# Designing an antibody Fv against a thioesterase domain-containing protein

The target is a bacterial thioesterase domain-containing protein.

Target sequence (residues carry no prefix): MMSLEDIIAEYLKHPMHHNLNMNVELGKNSATITMTIHDSVINLVGILHGAIYFKLIDDACFFAALSARESSFVATSNMTIHYLKPASKGVLIAHAKMITKQGRKYLCECEIKDEEGTIYTYGSGSFIEPKKSYDYQARFKQEPI

Starting Fv (H: for heavy, L: for light, each numbered sequentially): VH: QVQLQQSGAELVRPGTSVKISCKASGYSISFSHLGWVKQRPGHGLEWIGDIFPGSGKTNYNEKFKGKATLTADTSSSTAYMQLSSLTSEDSAVYFCATHGAGDDYWGQGTTLTVSS VL: DIQMTQSSSSFSVSLGDRTTITCKASEDVGRFLAWFQQKPGNAPRLLISGAGTLATGVPSRFSGSGSGKDYTLSITSLQTEDVATYYCQQTLGKIPTFGGGTKLEIK

Folding the sequences together gives this model.
């Protein structure tokens, strides 16, 4: 059974995350993800792609939900996001909290700030624990090519 | 568990400086803003400023610019607030606090008395 | 800076009663509103974040509501341990500012 630390390590190795200089910290029912804005995630007008804000919030909420439960996986059911300010450089800090658990459903909230405390985005959503446990080890043992 | 432990009470003379420490345990200070709050009797709570210890970037309430200097040492997990050119108006209890989604941890407070 | 106003500095209420404490912001702060409880000699304690989300370990007799500029903290079935000063705080601005506080006393 993979620990949360092992899951984070595999998350950070993923090619999608490799160039984003990311870090993940867990708390009780909470998670913090940091990411440095690189040119590769800037849109045509020189600001961060809206999809990257979603990614940070979704991933941070996922880890917050997972930190509240020792079973292996939750899936995003829905997410509502409010974009408040554009970002173009520096470090973004996503702070997420699991608000409550109702059966197999986890409700989470997240805010994204920079190092100066400016709020850029916030969101809330729900995650559902599937009835069957997901086996991370089976996925990671199947190597392509 | 997260804990913020502040340095002890200070009795100082006007015109001097003091440095108050706030030592964190149970989490990494590098990834959360840490704030400082002043409380005088009858004046409620005032936000002084905050620091992001991972970069050392600070943000000050304009009222406290030139009065307060915030620093942090990530290797010792300790944040500091220096107060300069002390007057009787600086006599207060000072708190350090983390602010993040859903968690809010406060130090026990440090009483500063400025007396001639 | 965003100013926070708590119009009542103190209330006297009876045990078991319901009471509300109000807070007004100088501009729209949306969900970025928190409530704190402080007893003499102690640090403030977070009660409510996100205008209405109970912090961990806070009894369900506490609730927060409001949006825009107008917010309330409600306490139902008041207990002796609820004697304290209550502060609102906006967290939208770069400088989070507090209301002046409302002291709750029991008759």
């Amino acid at each position: 059974m993979m620990s949360l630390e092992d899951i984070i390590a595999e998350y950070l190795k993923h090619p999608m995350h490799h160039n984003l200089n990311m870090n993940v910290e867990l708390g009780k029912n909470s998670a913090t993800i940091t990411m440095t804005i690189h040119d590769s995630v800037i849109n045509l007008v020189g600001i961060l792609h809206g999809a990257i804000y979603f990614k940070l919030i979704d991933d941070a909420c996922f880890f917050a939900a997972l930190s509240a439960r020792e079973s292996s996986f939750v899936a995003t059911s829905n997410m509502t996001i409010h974009y408040l300010k554009p970002a173009s450089k520096g470090v973004l800090i996503a702070h997420a909290k699991m608000i409550t658990k109702q059966g197999r459903k986890y409700l989470c909230e997240c805010e994204i700030k920079d190092e100066e405390g400016t709020i850029y985005t916030y969101g809330s959503g729900s995650f559902i624990e599937p009835k069957k446990s997901y086996d991370y080890q089976a996925r990671f043992k199947q190597e392509p090519i | 568990q997260v804990q913020l432990q502040q340095s002890g009470a200070e009795l100082v003379r006007p015109g001097t400086s003091v440095k108050i420490s706030c030592k964190a345990s149970g989490y990494s200070i590098s990834f959360s803003h840490l704030g400082w709050v002043k409380q005088r009797p009858g004046h409620g709570l005032e936000w002084i400023g905050d620091i992001f210890p991972g970069s050392g970037k600070t943000n000050y309430n304009e009222k406290f610019k030139g009065k307060a200097t915030l620093t942090a040492d990530t290797s010792s997990s300790t944040a500091y607030m220096q107060l300069s050119s002390l007057t009787s108006e600086d006599s207060a209890v000072y708190f350090c606090a983390t602010h993040g989604a859903g968690d809010d941890y406060w130090g026990q407070g440090t009483t500063l008395t400025v007396s001639s | 800076d965003i100013q926070m106003t708590q119009s009542s500095s103190s209330f006297s209420v009876s045990l078991g009663d319901r009471t509300t404490i109000t807070c007004k912001a100088s501009e729209d702060v949306g969900r970025f509103l928190a409530w704190f409880q402080q007893k003499p000699g102690n640090a403030p304690r977070l009660l409510i974040s996100g205008a209405g989300t109970l912090a961990t370990g806070v009894p369900s007799r506490f609730s927060g509501s409001g949006s825009g500029k107008d917010y309330t903290l409600s306490i139902t079935s008041l207990q002796t341990e609820d004697v304290a000063t209550y502060y609102c705080q906006q967290t939208l601005g770069k400088i989070p500012t507090f209301g002046g506080g409302t002291k709750l006393e029991i008759k």

All structures and outcomes here are computed predictions that no measurement has verified.

## The CDR loops and the nearby framework

Could H:H33F + H:D103Y + L:R31I weaken the interaction with the target? H:H33 hydrogen-bonds to the backbone of target D114, E115 and G117. L:R31 forms a salt bridge with E109 and rests against Y122, while H:D103 has no consistent partner.

Yes, it is predicted to weaken it greatly, so the starting design remains the running best. The variant has no reliable bound position. Phenylalanine cannot make histidine's hydrogen bonds and isoleucine cannot form a salt bridge, so either loss may matter, but this design does not separate them.

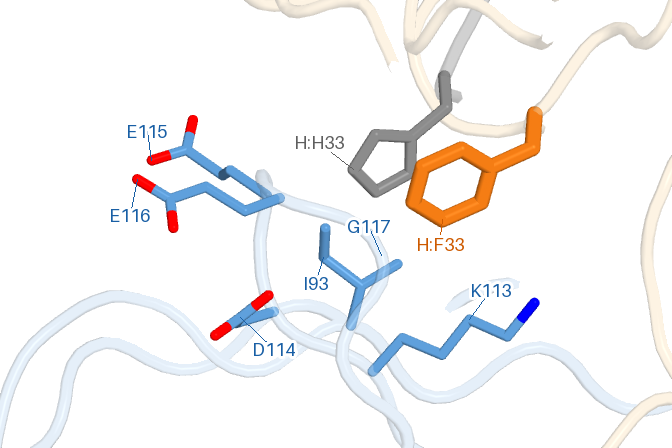
H:H33F beside target D114, E115 and G117, with the old side chain in gray, the new one in orange and target residues in blue. Only one of the repeated predictions is pictured each time, with dashes for its possible hydrogen bonds; only those that persist from model to model count as bonds in the text.

Is the L:S49F variant an improvement over the running best? L:S49 is a framework residue that hydrogen-bonds to target K97.

No, it is predicted to be a large step backward and is set aside. A small hydroxyl-bearing side chain gives way to a bulky ring, which may fit poorly in the starting interface. With no dependable model of the complex, the cause stays uncertain.

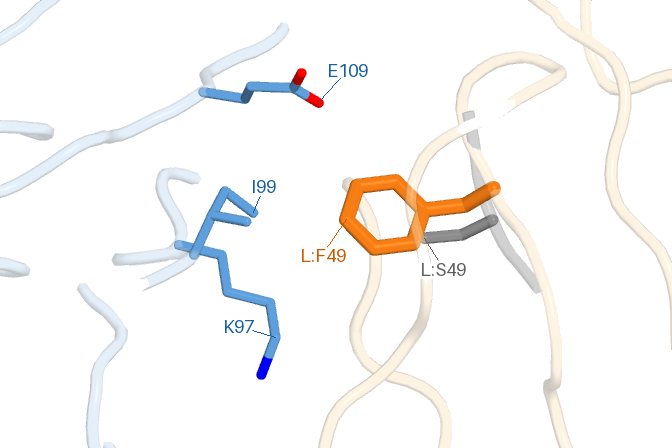
L:S49F with target K97, I99 and E109.

Is binding increased, decreased or unchanged by H:K57N? In CDR-H2, H:K57 lies against target E115 and forms a salt bridge with it.

Predicted binding is sharply decreased, and the lysine stays. The variant cannot be placed on the target with confidence. Asparagine is shorter and uncharged, which suggests that this acidic loop needs a positive partner with enough reach.

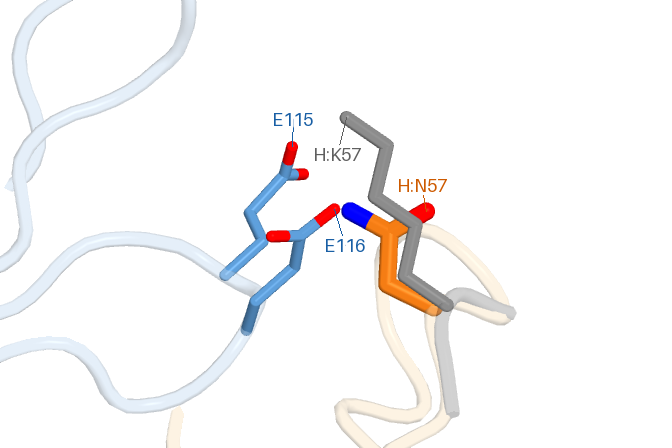
H:K57N laid onto the earlier design's pose, near target E115 and E116.

## The light chain near target I99 and E109

Does L:R31I + L:T53F help or hurt? L:R31, in CDR-L1, pairs with target E109 and touches Y122. L:T53, in CDR-L2, sits against I99.

It hurts predicted binding badly, and neither substitution is kept. No trustworthy arrangement of the complex emerges. The lost charge, the larger side chain beside I99, or both could be responsible.

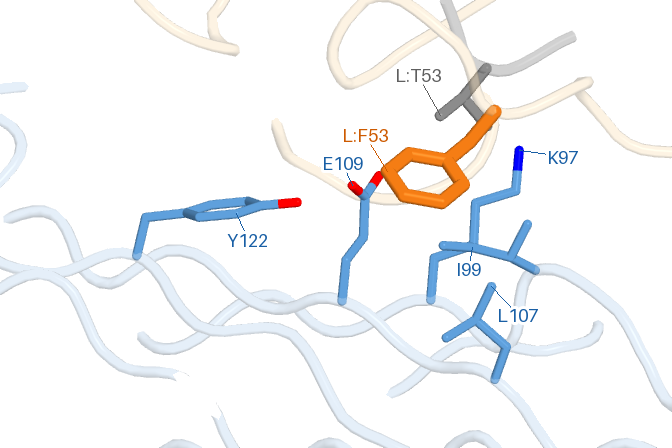
L:T53F with target K97, I99 and E109.

How does binding shift, if at all, with L:R31A? This time only the arginine that meets target E109 and Y122 changes.

It is predicted to shift far downward, so the arginine stays. The variant's contacts cannot be read reliably, but the single substitution shows that this side chain matters in the model. Arginine probably contributes both a charge for E109 and a long surface for Y122, and alanine offers neither.

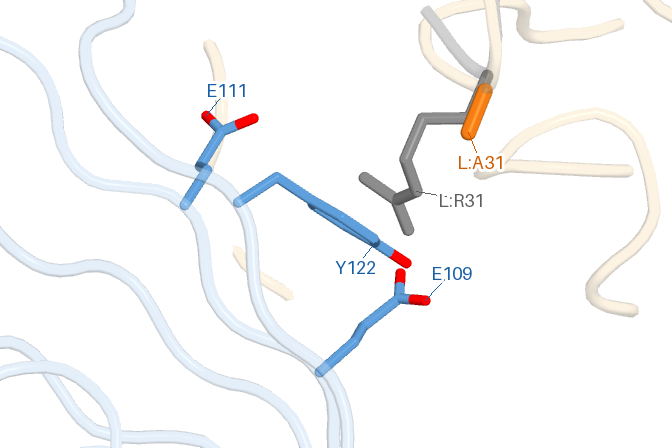
L:R31A with target E109, E111 and Y122.

## The target strands carrying E25, H95 and I99

Is H:F31Y + H:H33F + H:F52Y a neutral change as far as binding goes? In CDR-H1, H:F31 lies against target N23 and E25, and H:H33 bonds to the backbone of the D114–G117 loop. In CDR-H2, H:F52 covers I93 and E115.

No, it is predicted to be highly detrimental, and all three are dropped. The model finds no convincing way to seat this variant. The tyrosines add hydroxyls that may lack partners, while H:H33F removes hydrogen-bonding atoms, but none can be blamed individually.

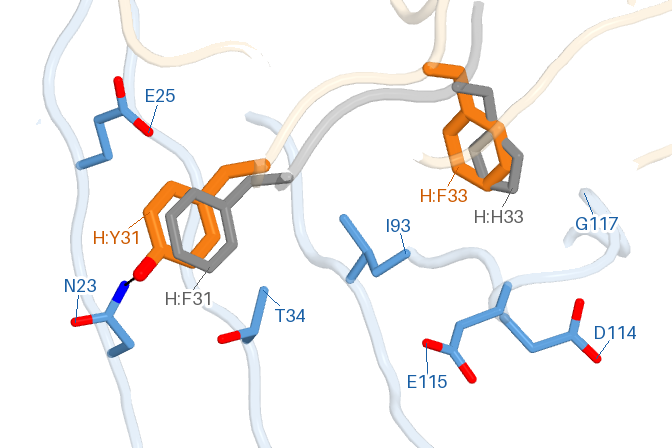
H:H33F and H:F31Y with target N23, E25, D114, E115 and G117.

Could L:T53Y weaken the interaction? It replaces only the threonine resting on target I99.

Yes, it is expected to weaken it severely, and the threonine stays. The bound position becomes uncertain. Both designs with an aromatic ring here fare very poorly, which suggests that the space beside I99 suits a small side chain.

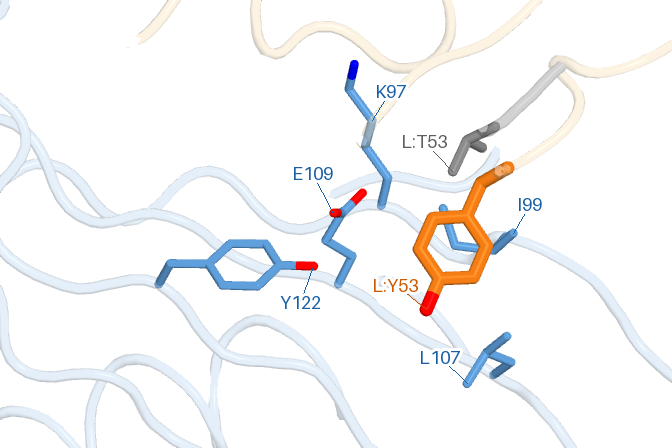
L:T53Y with target K97, I99, L107 and E109.

Does H:F31W improve on the running best? The phenylalanine it replaces contacts target N23 and E25.

No, it is a predicted step backward, and the starting design is still the running best. Tryptophan may be too large for this spot, although the modelled complex is too uncertain to confirm that.

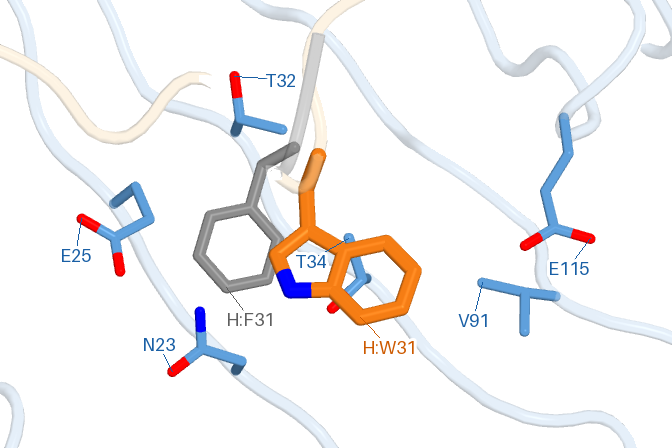
H:F31W with target N23, E25, T32 and T34.

Is binding increased, decreased or unchanged by H:S28K + H:A101I + L:S49F? H:S28, in CDR-H1, only grazes target E25. H:A101, in CDR-H3, touches H95, and L:S49 hydrogen-bonds to K97.

Predicted binding is increased, and this design becomes the running best. H:K28 forms a salt bridge with E25, H:I101 reaches beyond H95 to E109, C110 and E111, and L:F49 lies against I99. H:H33 loses its hydrogen bond to G117.

Charge pairing and fuller packing across the strands are plausible reasons, though no substitution can take the credit alone. L:S49F fares very poorly by itself, so its effect may depend on its companions, or they may simply outweigh its cost.

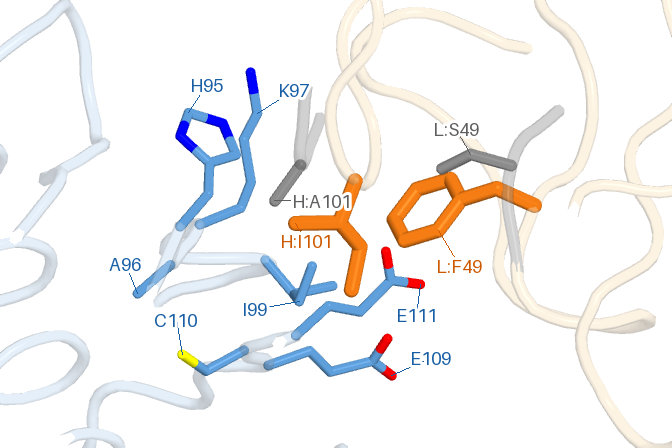
H:A101I and L:S49F with target H95, K97, I99, E109, C110 and E111.

Does H:S32H help or hurt? This CDR-H1 serine makes no lasting contact with the target.

It helps predicted binding and joins the running best. H:H32 hydrogen-bonds to target E25 and leans on H95. Next door, H:H33 regains its bond to the G117 backbone and packs there, while L:F32 loses a contact with E111. Histidine probably suits the site because it spans a gap that serine cannot, offering both a polar atom and a flat ring.

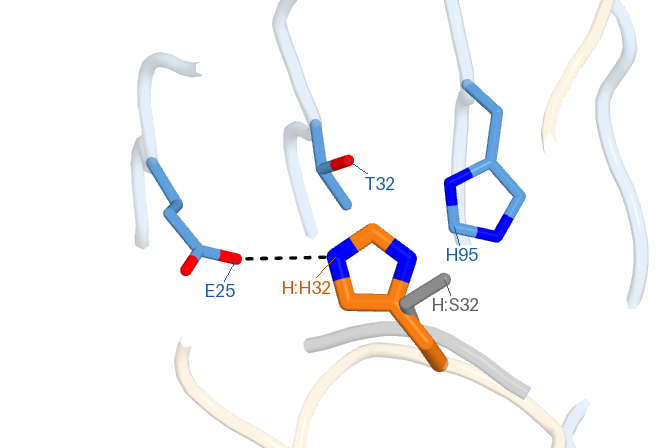
H:S32H with target E25, T32 and H95.

How does binding shift, if at all, with H:D103Y + L:A55Q? In the running best, H:D103 of CDR-H3 now forms a salt bridge with target K97. L:A55, in CDR-L2, has no regular target partner.

It is predicted to shift upward, and both substitutions are carried forward. H:Y103 makes no stable target contact, but L:Q55 hydrogen-bonds to K97. Elsewhere, H:N59 gains a bond to the E116 backbone and L:T53 gains one to E109. H:H33 now touches K113 but gives up its bond to D114 and its packing against G117, and H:S55 loses its bond to E115.

The glutamine and these wider adjustments may make up for the lost salt bridge, especially as H:D104 pairs with K97 in this design. The contacts do not show what the tyrosine contributes, if anything.

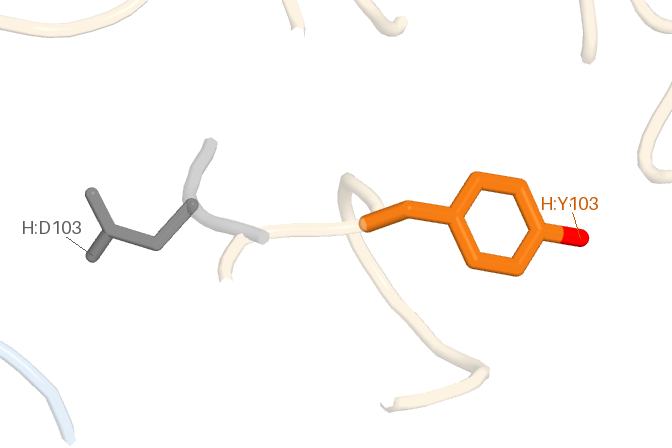
H:D103Y, with the old binder laid onto the new pose and no target residue close enough to be drawn.

## The target loop around E115 and the adjoining strands

Is H:F52I + L:R31Q + L:F49Y a neutral change? H:F52 contacts target I93 and E115, L:R31 pairs with E109 and touches Y122, and L:F49 lies across K97 and I99.

No, it is predicted to be very detrimental, and the running best stands. No credible bound structure results. Losing the arginine is a reasonable suspect given L:R31A, but removing the ring of H:F52 or adding a hydroxyl to L:F49 may also contribute.

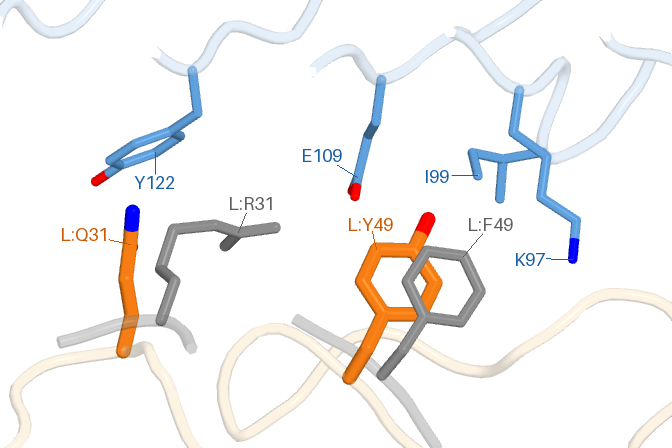
L:R31Q and L:F49Y laid onto the earlier design's pose, with target K97, I99, E109 and Y122.

Could H:H33F alone weaken the interaction? In the running best, the histidine touches target K113 and E115 and hydrogen-bonds to the backbone of E115 and G117.

Yes, it is expected to weaken it, so the histidine stays. H:F33 rests against I93, E115, E116 and G117. In addition, H:N59 packs against E116, H:H99 gains a hydrogen bond to K113, and L:R31 gains a salt bridge with E111. These gains apparently do not repay the lost backbone hydrogen bonds, which suggests that the loop prefers a polar ring.

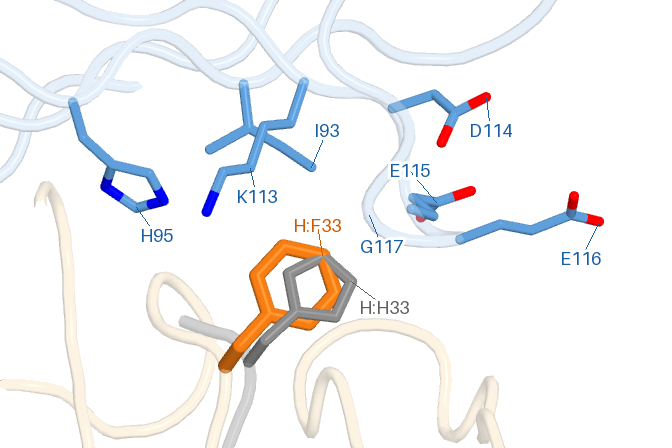
H:H33F with target I93, K113, E115, E116 and G117.

Is H:K28P + H:N59L + H:G100H an improvement over the running best? At this stage H:K28 lies against target E25 and bonds to it through its own backbone. H:N59, in CDR-H2, bonds to the E116 backbone, and H:G100, in CDR-H3, just brushes K113.

No, it is a predicted step backward and is not kept. H:P28 still touches E25 but loses the hydrogen bond, as proline has no backbone NH. H:L59 hardly reaches E116. H:H100 meets H95 and makes a backbone hydrogen bond to K113. The lost polar contacts may outweigh that gain, though the three effects cannot be separated.

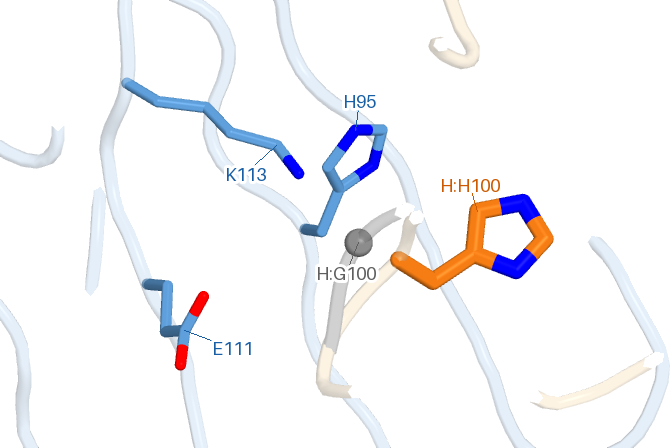
H:G100H with target H95, E111 and K113.

## The whole interface

The overall best design carries H:S28K + H:S32H + H:A101I + H:D103Y + L:S49F + L:A55Q. It is predicted to bind far better than the start, and its interface is modelled with confidence.

Its sequence: VH: QVQLQQSGAELVRPGTSVKISCKASGYKISFHHLGWVKQRPGHGLEWIGDIFPGSGKTNYNEKFKGKATLTADTSSSTAYMQLSSLTSEDSAVYFCATHGIGYDYWGQGTTLTVSS VL: DIQMTQSSSSFSVSLGDRTTITCKASEDVGRFLAWFQQKPGNAPRLLIFGAGTLQTGVPSRFSGSGSGKDYTLSITSLQTEDVATYYCQQTLGKIPTFGGGTKLEIK

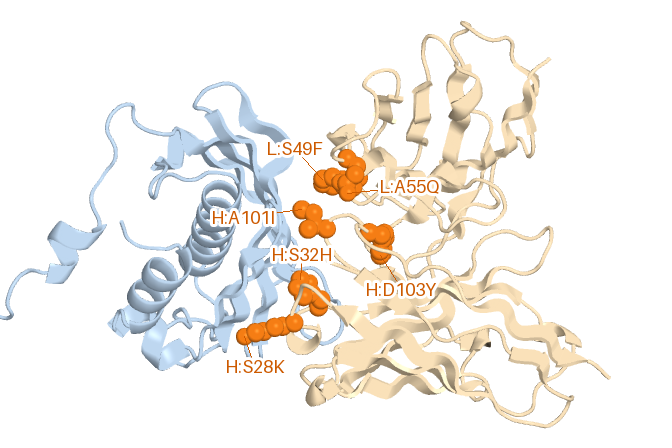
The whole final complex, with the target in pale blue, the binder in pale orange and the side chains that differ from the start as orange spheres.

The predictions favor positive side chains opposite the target's glutamates. Single substitutions support L:R31 at E109 and H:K57 at E115, while the pairing of L:K94 with E116 is modelled but untested. They also favor rings that can hydrogen-bond, with H:H32 between E25 and H95 and H:H33 along the backbone of E115 and G117.

For packing, the favored design uses H:F31 near N23, H:F52 on I93, L:F32 among L84, I119 and Y122, and a small L:T53 beside I99. The long H:K28 at E25, the branched H:I101 across H95 and E109–E111, and the aromatic L:F49 over K97 and I99 are supported only as a group. Likewise, L:Q55, a polar partner for K97, is supported only together with H:Y103.

The predictions argue against removing the charge of L:R31 or H:K57, replacing H:H33 with a nonpolar ring, putting an aromatic in place of L:T53, enlarging H:F31 to tryptophan, or introducing L:S49F on its own.